The target is the exodeoxyribonuclease 7 small subunit from Lactobacillales.

Target sequence: MAEDKKSFEDNLKDLEDIVTNLENGNVPLEEAMENFKKGVSLSKKLEKTLSDAETTVTKIMQKDGSESTLEDKDNEGNE

Starting minibinder sequence: MSEFEEELESLLERFSSSNDSVERIAAKIVEKVLKEGFSSALGLRLMIVFLLQVRRYAKDNPDQREKFERFLDEFLNQ

Predicted starting complex, target first:
């Protein structure tokens, strides 16, 4: 029952750590290869989660942007 | 995201044409991952960093080159 939101943040942090660790370049070969493997797996998980969230956020942002635009300048049908 | 894609593509071209078989295998690994529909910005950065680290390991560890090549080949065939 780990919360999806919490797992996403943990996975994102892990991926960021993996990238930084690899970039520093002072790790044994096996560790580097295992980190890359883990990074690919995490990236696939994050991509799926982001895709699902992006669909929802896009709908919300379209409403918020349209509502904000309508309220600020053309909301009342002033064209 | 297009910036990471452009940087990665440039690196892949250089690695794919490298005289170092380790670099050529690393490029194949990244190309395989990208073909699977991998496009997140952080994931693309991971690919860039991976290529740079493979070159660094090969340069710093010439005596372990065959072992390194074997590890990369195992990754490619996953």
């Amino acid at each position: 029952m780990a919360e999806d939101k919490k797992s996403f943040e943990d996975n994102l942090k892990d991926l960021e750590d993996i990238v930084t660790n690899l970039e520093n370049g002072n790790v044994p070969l096996e560790e580097a290869m295992e980190n890359f493997k883990k990074g690919v797996s995490l990236s696939k998980k994050l991509e799926k989660t982001l895709s699902d969230a992006e669909t929802t956020v896009t709908k919300i942002m379209q409403k918020d942007g349209s509502e904000s635009t309508l309220e600020d300048k053309d909301n009342e049908g002033n064209e | 995201m297009s910036e990471f894609e452009e940087e990665l593509e440039s690196l892949l071209e250089r690695f794919s044409s490298s005289n170092d078989s380790v670099e050529r295998i690393a490029a194949k690994i990244v190309e395989k991952v990208l073909k699977e529909g991998f496009s997140s910005a952080l994931g693309l950065r991971l690919m860039i960093v991976f290529l740079l680290q493979v070159r660094r390991y090969a340069k710093d560890n010439p005596d372990q080159r065959e072992k390194f090549e074997r590890f990369l080949d195992e990754f490619l065939n996953q």

Every structure and binding effect described here comes from computational prediction, not from measurement.

## F to L at position 71

The first mutant changes F to L at position 71, in the binder's fourth helix, where the ring rests against target M33. The mutation is computed to be favorable, and this mutant becomes the baseline, the design that later mutations build on. L71 touches target E30 instead, so the smaller side chain may settle more easily against that helix.

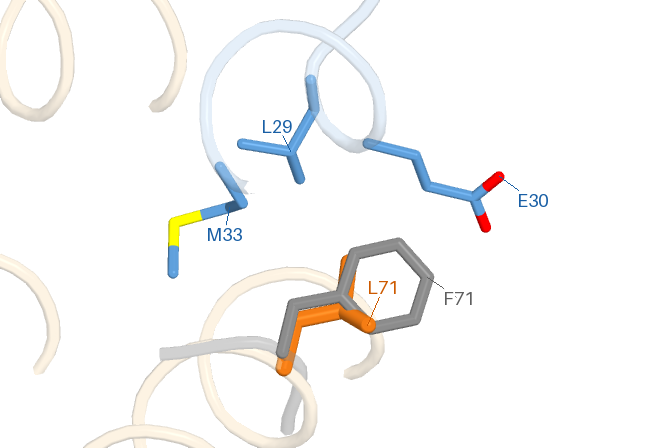
F to L at binder position 71, with the old side chain in gray, the new one in orange, and target L29, E30 and M33 in blue. Only one of the repeated predictions is pictured each time, with dashes for its possible hydrogen bonds; the description keeps to bonds found in a majority of the models.

## E to D at position 36

Binder E36, in the second helix, lies against target K44 and forms a salt bridge with it. Changing E to D is predicted to be neutral, so the baseline stands. The shorter D36 loses the packing but keeps the salt bridge, suggesting that reach matters little while the charges still pair.

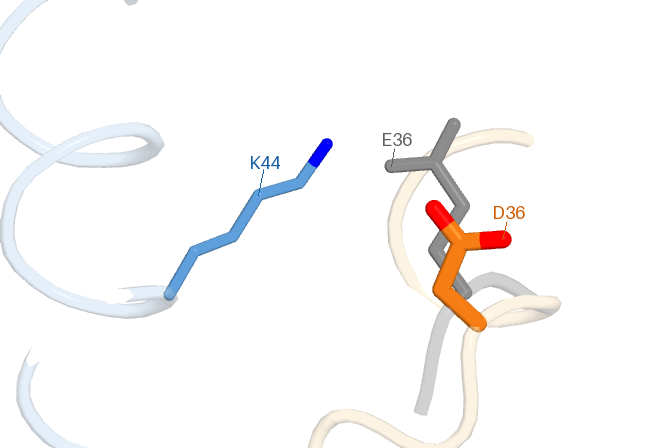
E to D at binder position 36, beside target K44.

## L to I at position 42

In the binder's third helix, L42 contacts target L15 and E16. The mutant with L to I at this position ranks level with the baseline and is set aside. I42 keeps both neighbors and adds target V19, but the two equally sized hydrophobic residues appear to serve alike.

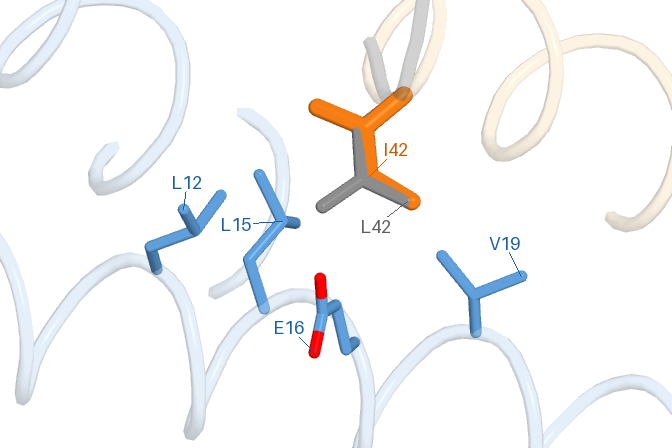
L to I at binder position 42, with target L12, L15, E16 and V19.

## F to V at position 38

Next comes F to V at position 38, in the loop between the binder's second and third helices, where the ring spans target V40, S43 and K44. This mutant outperforms the baseline in silico and replaces it.

V38 touches only target S43, and binder Y57 loses its hydrogen bond to the backbone of target V27. These losses do not explain the gain, though a compact residue might suit the loop better.

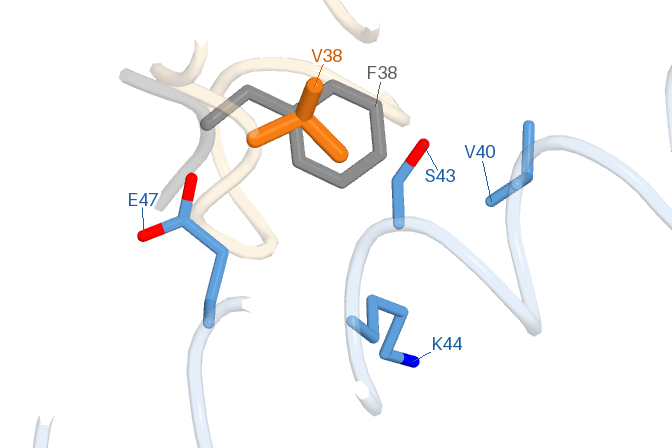
F to V at binder position 38, with target V40, S43, K44 and E47.

## L to E at position 72

Binder L72 sits in the fourth helix against target M33, and changing L to E introduces a negative charge there. The mutation is predicted to be deleterious and is dropped. E72 makes no consistent contact with the target, although binder L71 now reaches M33. A carboxylate is probably a poor partner for that nonpolar methionine.

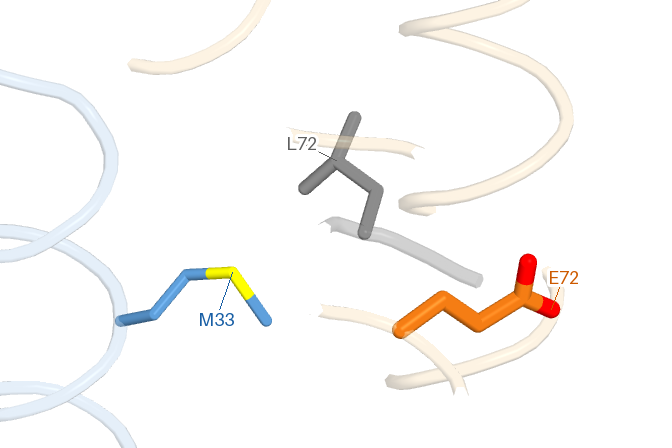
L to E at binder position 72, next to target M33.

## L to M at position 46

This mutant changes L to M at position 46, a third-helix site touching target V19, F36 and G39. It ranks about the same, and leucine stays.

M46 keeps those partners and adds target V40. Binder Y57 regains its bond to the target V27 backbone and meets target A32, while binder L71 reaches target M33. However, binder I29 loses target F36. The flexible methionine seems to rearrange the fit without improving it.

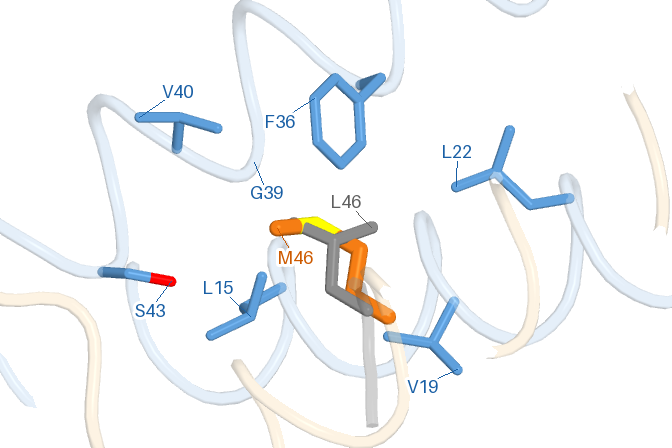
L to M at binder position 46, among target V19, F36, G39, V40 and their neighbors.

## Y to F at position 57

Near the end of the binder's third helix, Y57 leans on target L29. Changing Y to F removes its hydroxyl group. The computed effect is neutral, leaving the baseline as it is. F57 contacts target L29 and A32, and since the tyrosine has no hydrogen bond to the target in this baseline, there may be little to lose.

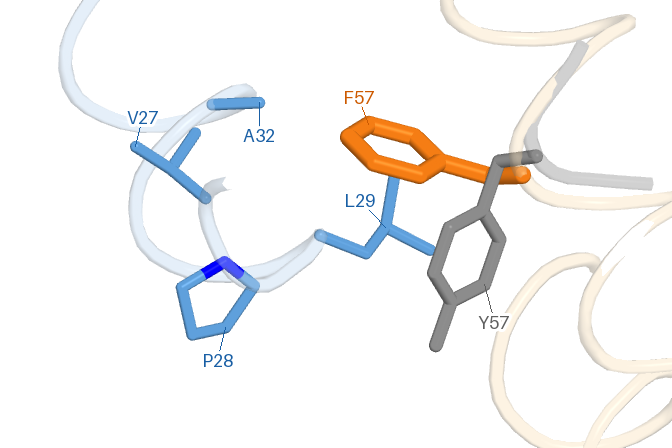
Y to F at binder position 57, with target V27, P28, L29 and A32.

## L to M at position 72

Back in the fourth helix, L to M at position 72 alters the binder residue resting on target M33. The mutant neither outperforms nor underperforms in silico, and L72 remains. Methionine preserves the M33 contact that glutamate loses, which points to a preference for a nonpolar side chain, with some freedom of shape.

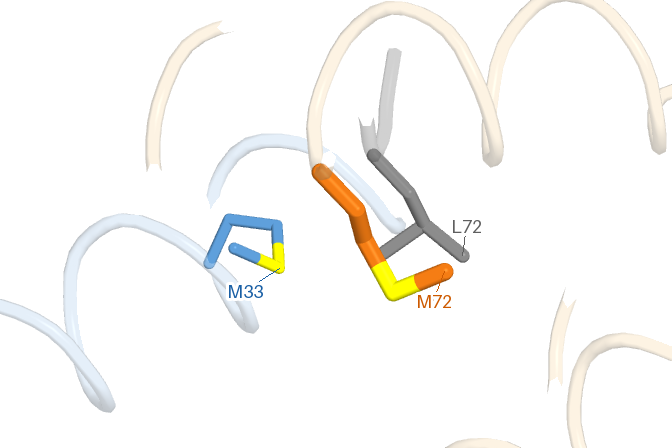
L to M at binder position 72, beside target M33.

## F to P at position 50

Binder F50 lies midway along the third helix, against target M33 and F36. Changing F to P is computed to be strongly unfavorable, and the mutant is discarded. It yields no reliable bound arrangement, so its contacts cannot be read. Proline removes the aromatic surface and lacks the backbone NH that a helix uses for hydrogen bonding; either could contribute.

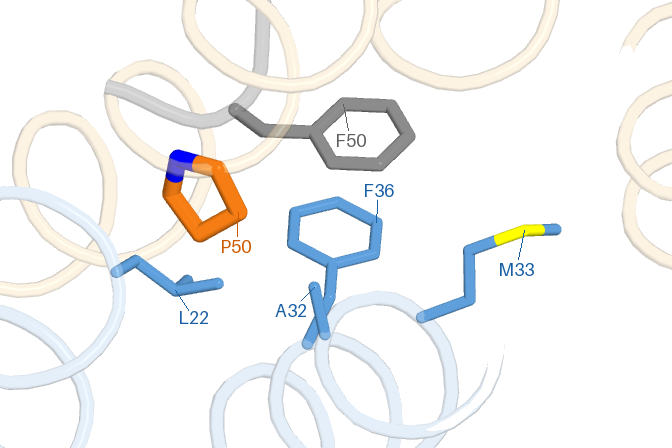
F to P at binder position 50, overlaid on the earlier design's pose, with target L22, A32, M33 and F36.

## S to T at position 39

The binder's loop residue S39 hydrogen bonds to target E47 through both backbone and side chain. The mutation from S to T is predicted to be neutral and is not kept.

T39 retains only the backbone bond. Meanwhile, binder Y57 bonds to the target V27 backbone and touches target A32, and binder L71 meets target M33. Either the serine's side-chain bond adds little, or these gains offset its loss.

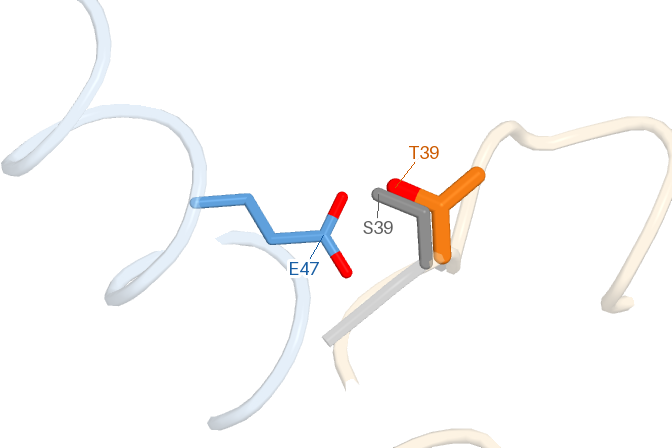
S to T at binder position 39, next to target E47.

## Y to D at position 57

Changing Y to D at position 57 swaps the binder ring lying on target L29 for a short, acidic side chain. The ranking is essentially unchanged, so tyrosine stays. D57 still touches L29 and now hydrogen bonds to its backbone, while binder Q53 loses its packing against target L22. The new bond may roughly compensate for the lost nonpolar surface.

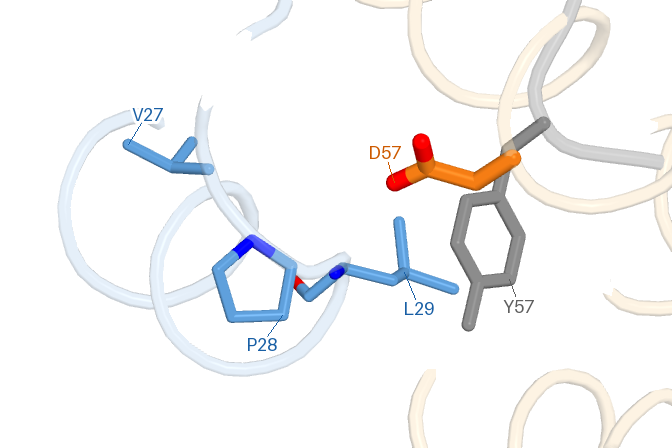
Y to D at binder position 57, with target V27, P28 and L29.

## L to I at position 42, with V38 present

The L to I mutation at position 42 returns on a baseline where the leucine touches target L15, E16 and V19. Again it is predicted to be neutral and is left out. I42 contacts only L15 and E16 this time. With V19 gained in one comparison and lost in the other, that contact does not look decisive.

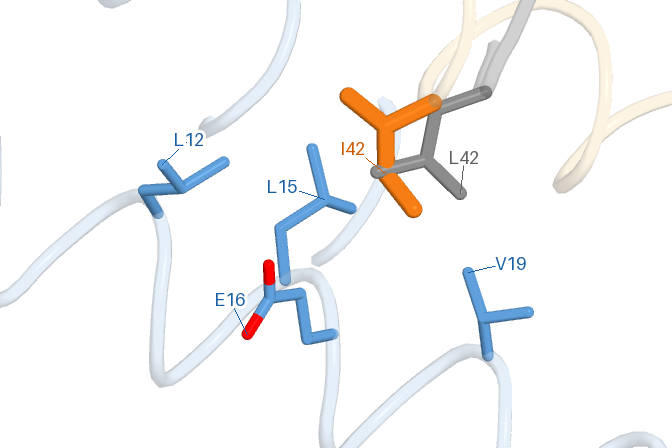
L to I at binder position 42, alongside target L12, L15, E16 and V19.

## F to E at position 75

In the binder's fourth helix, F75 covers target M33, F36 and K37. With F to E at this position, the mutant ranks alongside the baseline, which keeps its phenylalanine.

E75 gives up F36 but still touches M33 and K37, forming a salt bridge with the lysine. Binder Y57 also gains packing and a hydrogen bond at target V27. Unlike glutamate at position 72, this one finds a positive partner, which plausibly makes up for the missing ring.

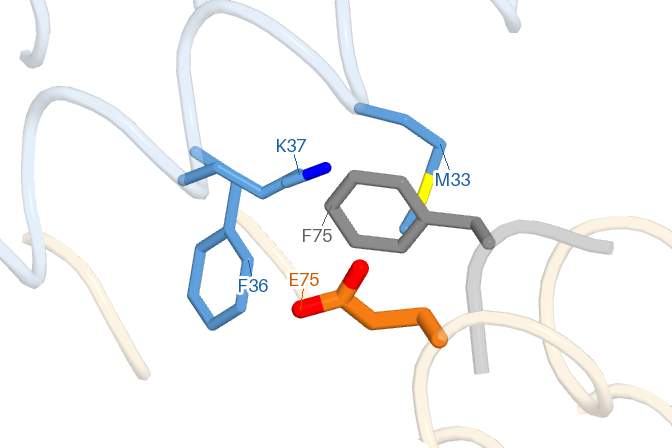
F to E at binder position 75, with target M33, F36 and K37.

## V to A at position 49

Binder V49 faces target L22 and E23 from the third helix. Changing V to A is predicted to be beneficial, and the mutation joins the baseline.

A49 keeps both contacts, while binder L71 reaches target M33 and binder Q78 hydrogen bonds to target K37. Alanine favors helices more than the beta-branched valine does, and its small size may also let the two proteins sit together more comfortably.

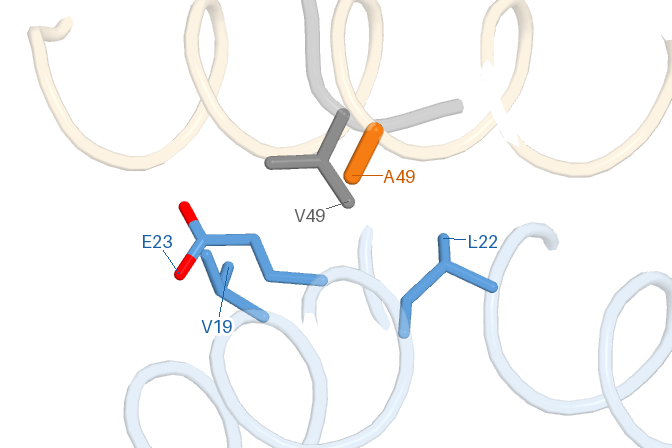
V to A at binder position 49, facing target V19, L22 and E23.

## Y to D at position 57, with A49 present

In the updated baseline, binder Y57 hydrogen bonds to the backbone of target V27 and touches target P28 and L29. Changing Y to D is once more computed to be neutral and is not adopted.

D57 contacts L29 and bonds to its backbone, and binder Q53 picks up a bond to the V27 backbone. Farther away, binder S39 and S40 lose their backbone bonds to target E47. The gains and losses may cancel.

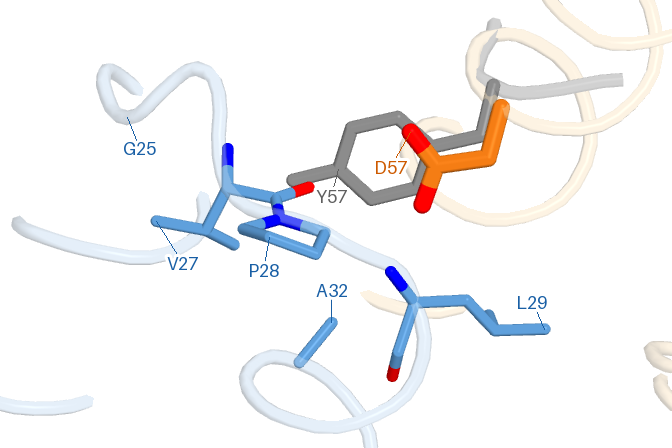
Y to D at binder position 57, with target G25, V27, P28, L29 and A32.

## Y to N at position 57

This mutant changes Y to N at position 57, replacing the same tyrosine that bonds to target V27 and lies against P28 and L29. It ranks higher and becomes the baseline.

N57 keeps the P28 and L29 contacts and hydrogen bonds to the backbones of both V27 and L29. An amide can donate and accept hydrogen bonds, whereas aspartate's side chain only accepts and phenylalanine's does neither, which may explain the advantage. Elsewhere, binder L42 reaches target V19, binder F50 meets target A32, and binder Q53 bonds to the target G25 backbone, while binder Q78 releases target K37.

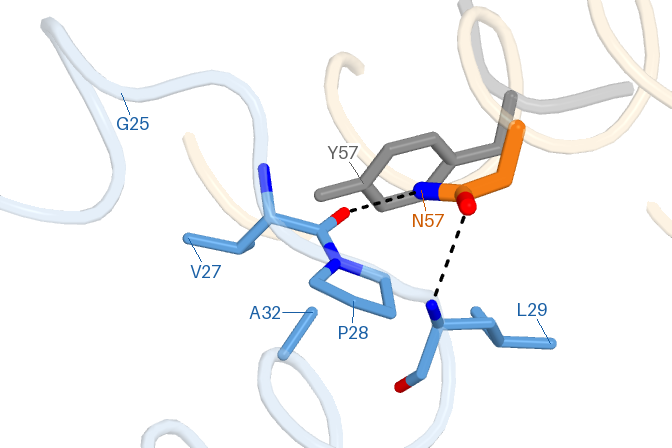
Y to N at binder position 57, with target G25, V27, P28, L29 and A32.

## M to W at position 47

Binder M47, in the third helix, touches target F36. The mutant with M to W here underperforms by a wide margin in silico, so methionine stays. W47 still meets F36, but binder L42 loses target V19 and binder V54 loses target L29. Losses on both sides of the mutation suggest that the bulky, rigid ring disturbs how the helix sits.

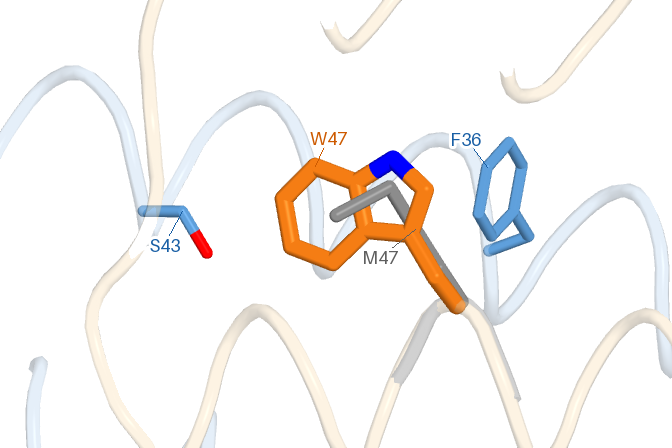
M to W at binder position 47, near target F36 and S43.

## A to I at position 49

Changing A to I at position 49 enlarges the binder side chain facing target L22 and E23. The mutant ranks lower, and alanine is retained. I49 has the same partners, but binder L42 loses target V19. As with valine, extra bulk or beta branching probably fits this helical site less well.

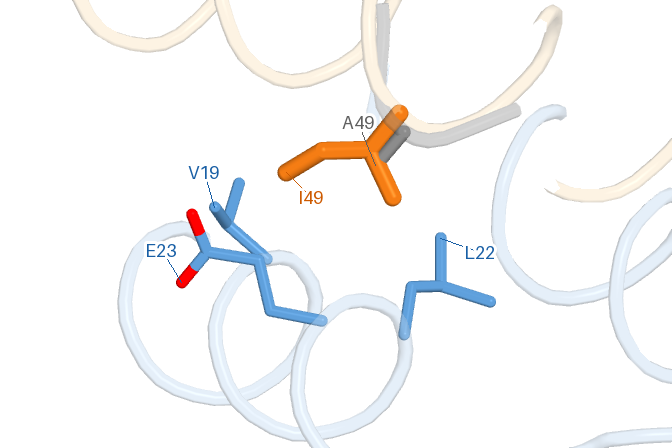
A to I at binder position 49, facing target V19, L22 and E23.

## What this target wants from a binder

The best design carries F to V at position 38, V to A at position 49, Y to N at position 57 and F to L at position 71. It ranks far higher than the starting design, and its interface is predicted with confidence.

Final sequence: MSEFEEELESLLERFSSSNDSVERIAAKIVEKVLKEGVSSALGLRLMIAFLLQVRRNAKDNPDQREKFERLLDEFLNQ

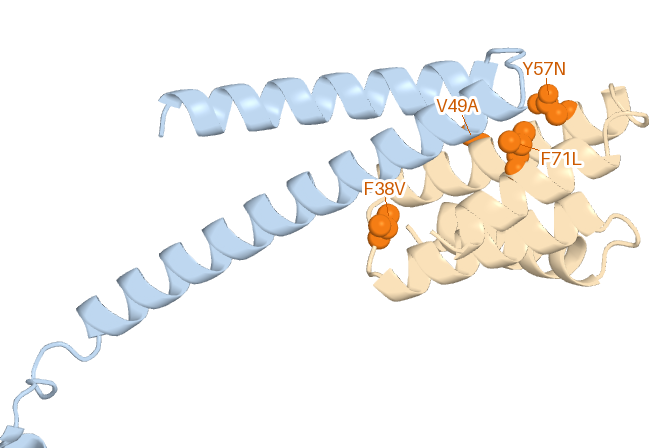
The whole final complex, with the target in pale blue, the binder in pale orange and the side chains that differ from the start as orange spheres.

The predictions favor a hydrophobic center, with binder L42, L46, M47 and F50 covering the target surface around V19, M33 and F36, supported by binder I29, V33 and the fourth helix. Polar contacts frame it: binder E36, R45 and K67 pair with target K44, E23 and E30 respectively, and the backbone of binder S39 and S40 holds target E47. Binder Q53, R56 and N57 hydrogen bond to the target's loop region.

On the binder, the predictions prefer alanine at 49, smaller aliphatic residues over phenylalanine at 38 and 71, leucine or methionine at 72, and an asparagine at 57 that bonds to the target backbone. They tolerate conservative mutations at 36, 39, 42 and 46, and glutamate at 75, where a target lysine is within reach. They disfavor glutamate at 72, isoleucine at 49 and, most strongly, tryptophan at 47 or proline at 50.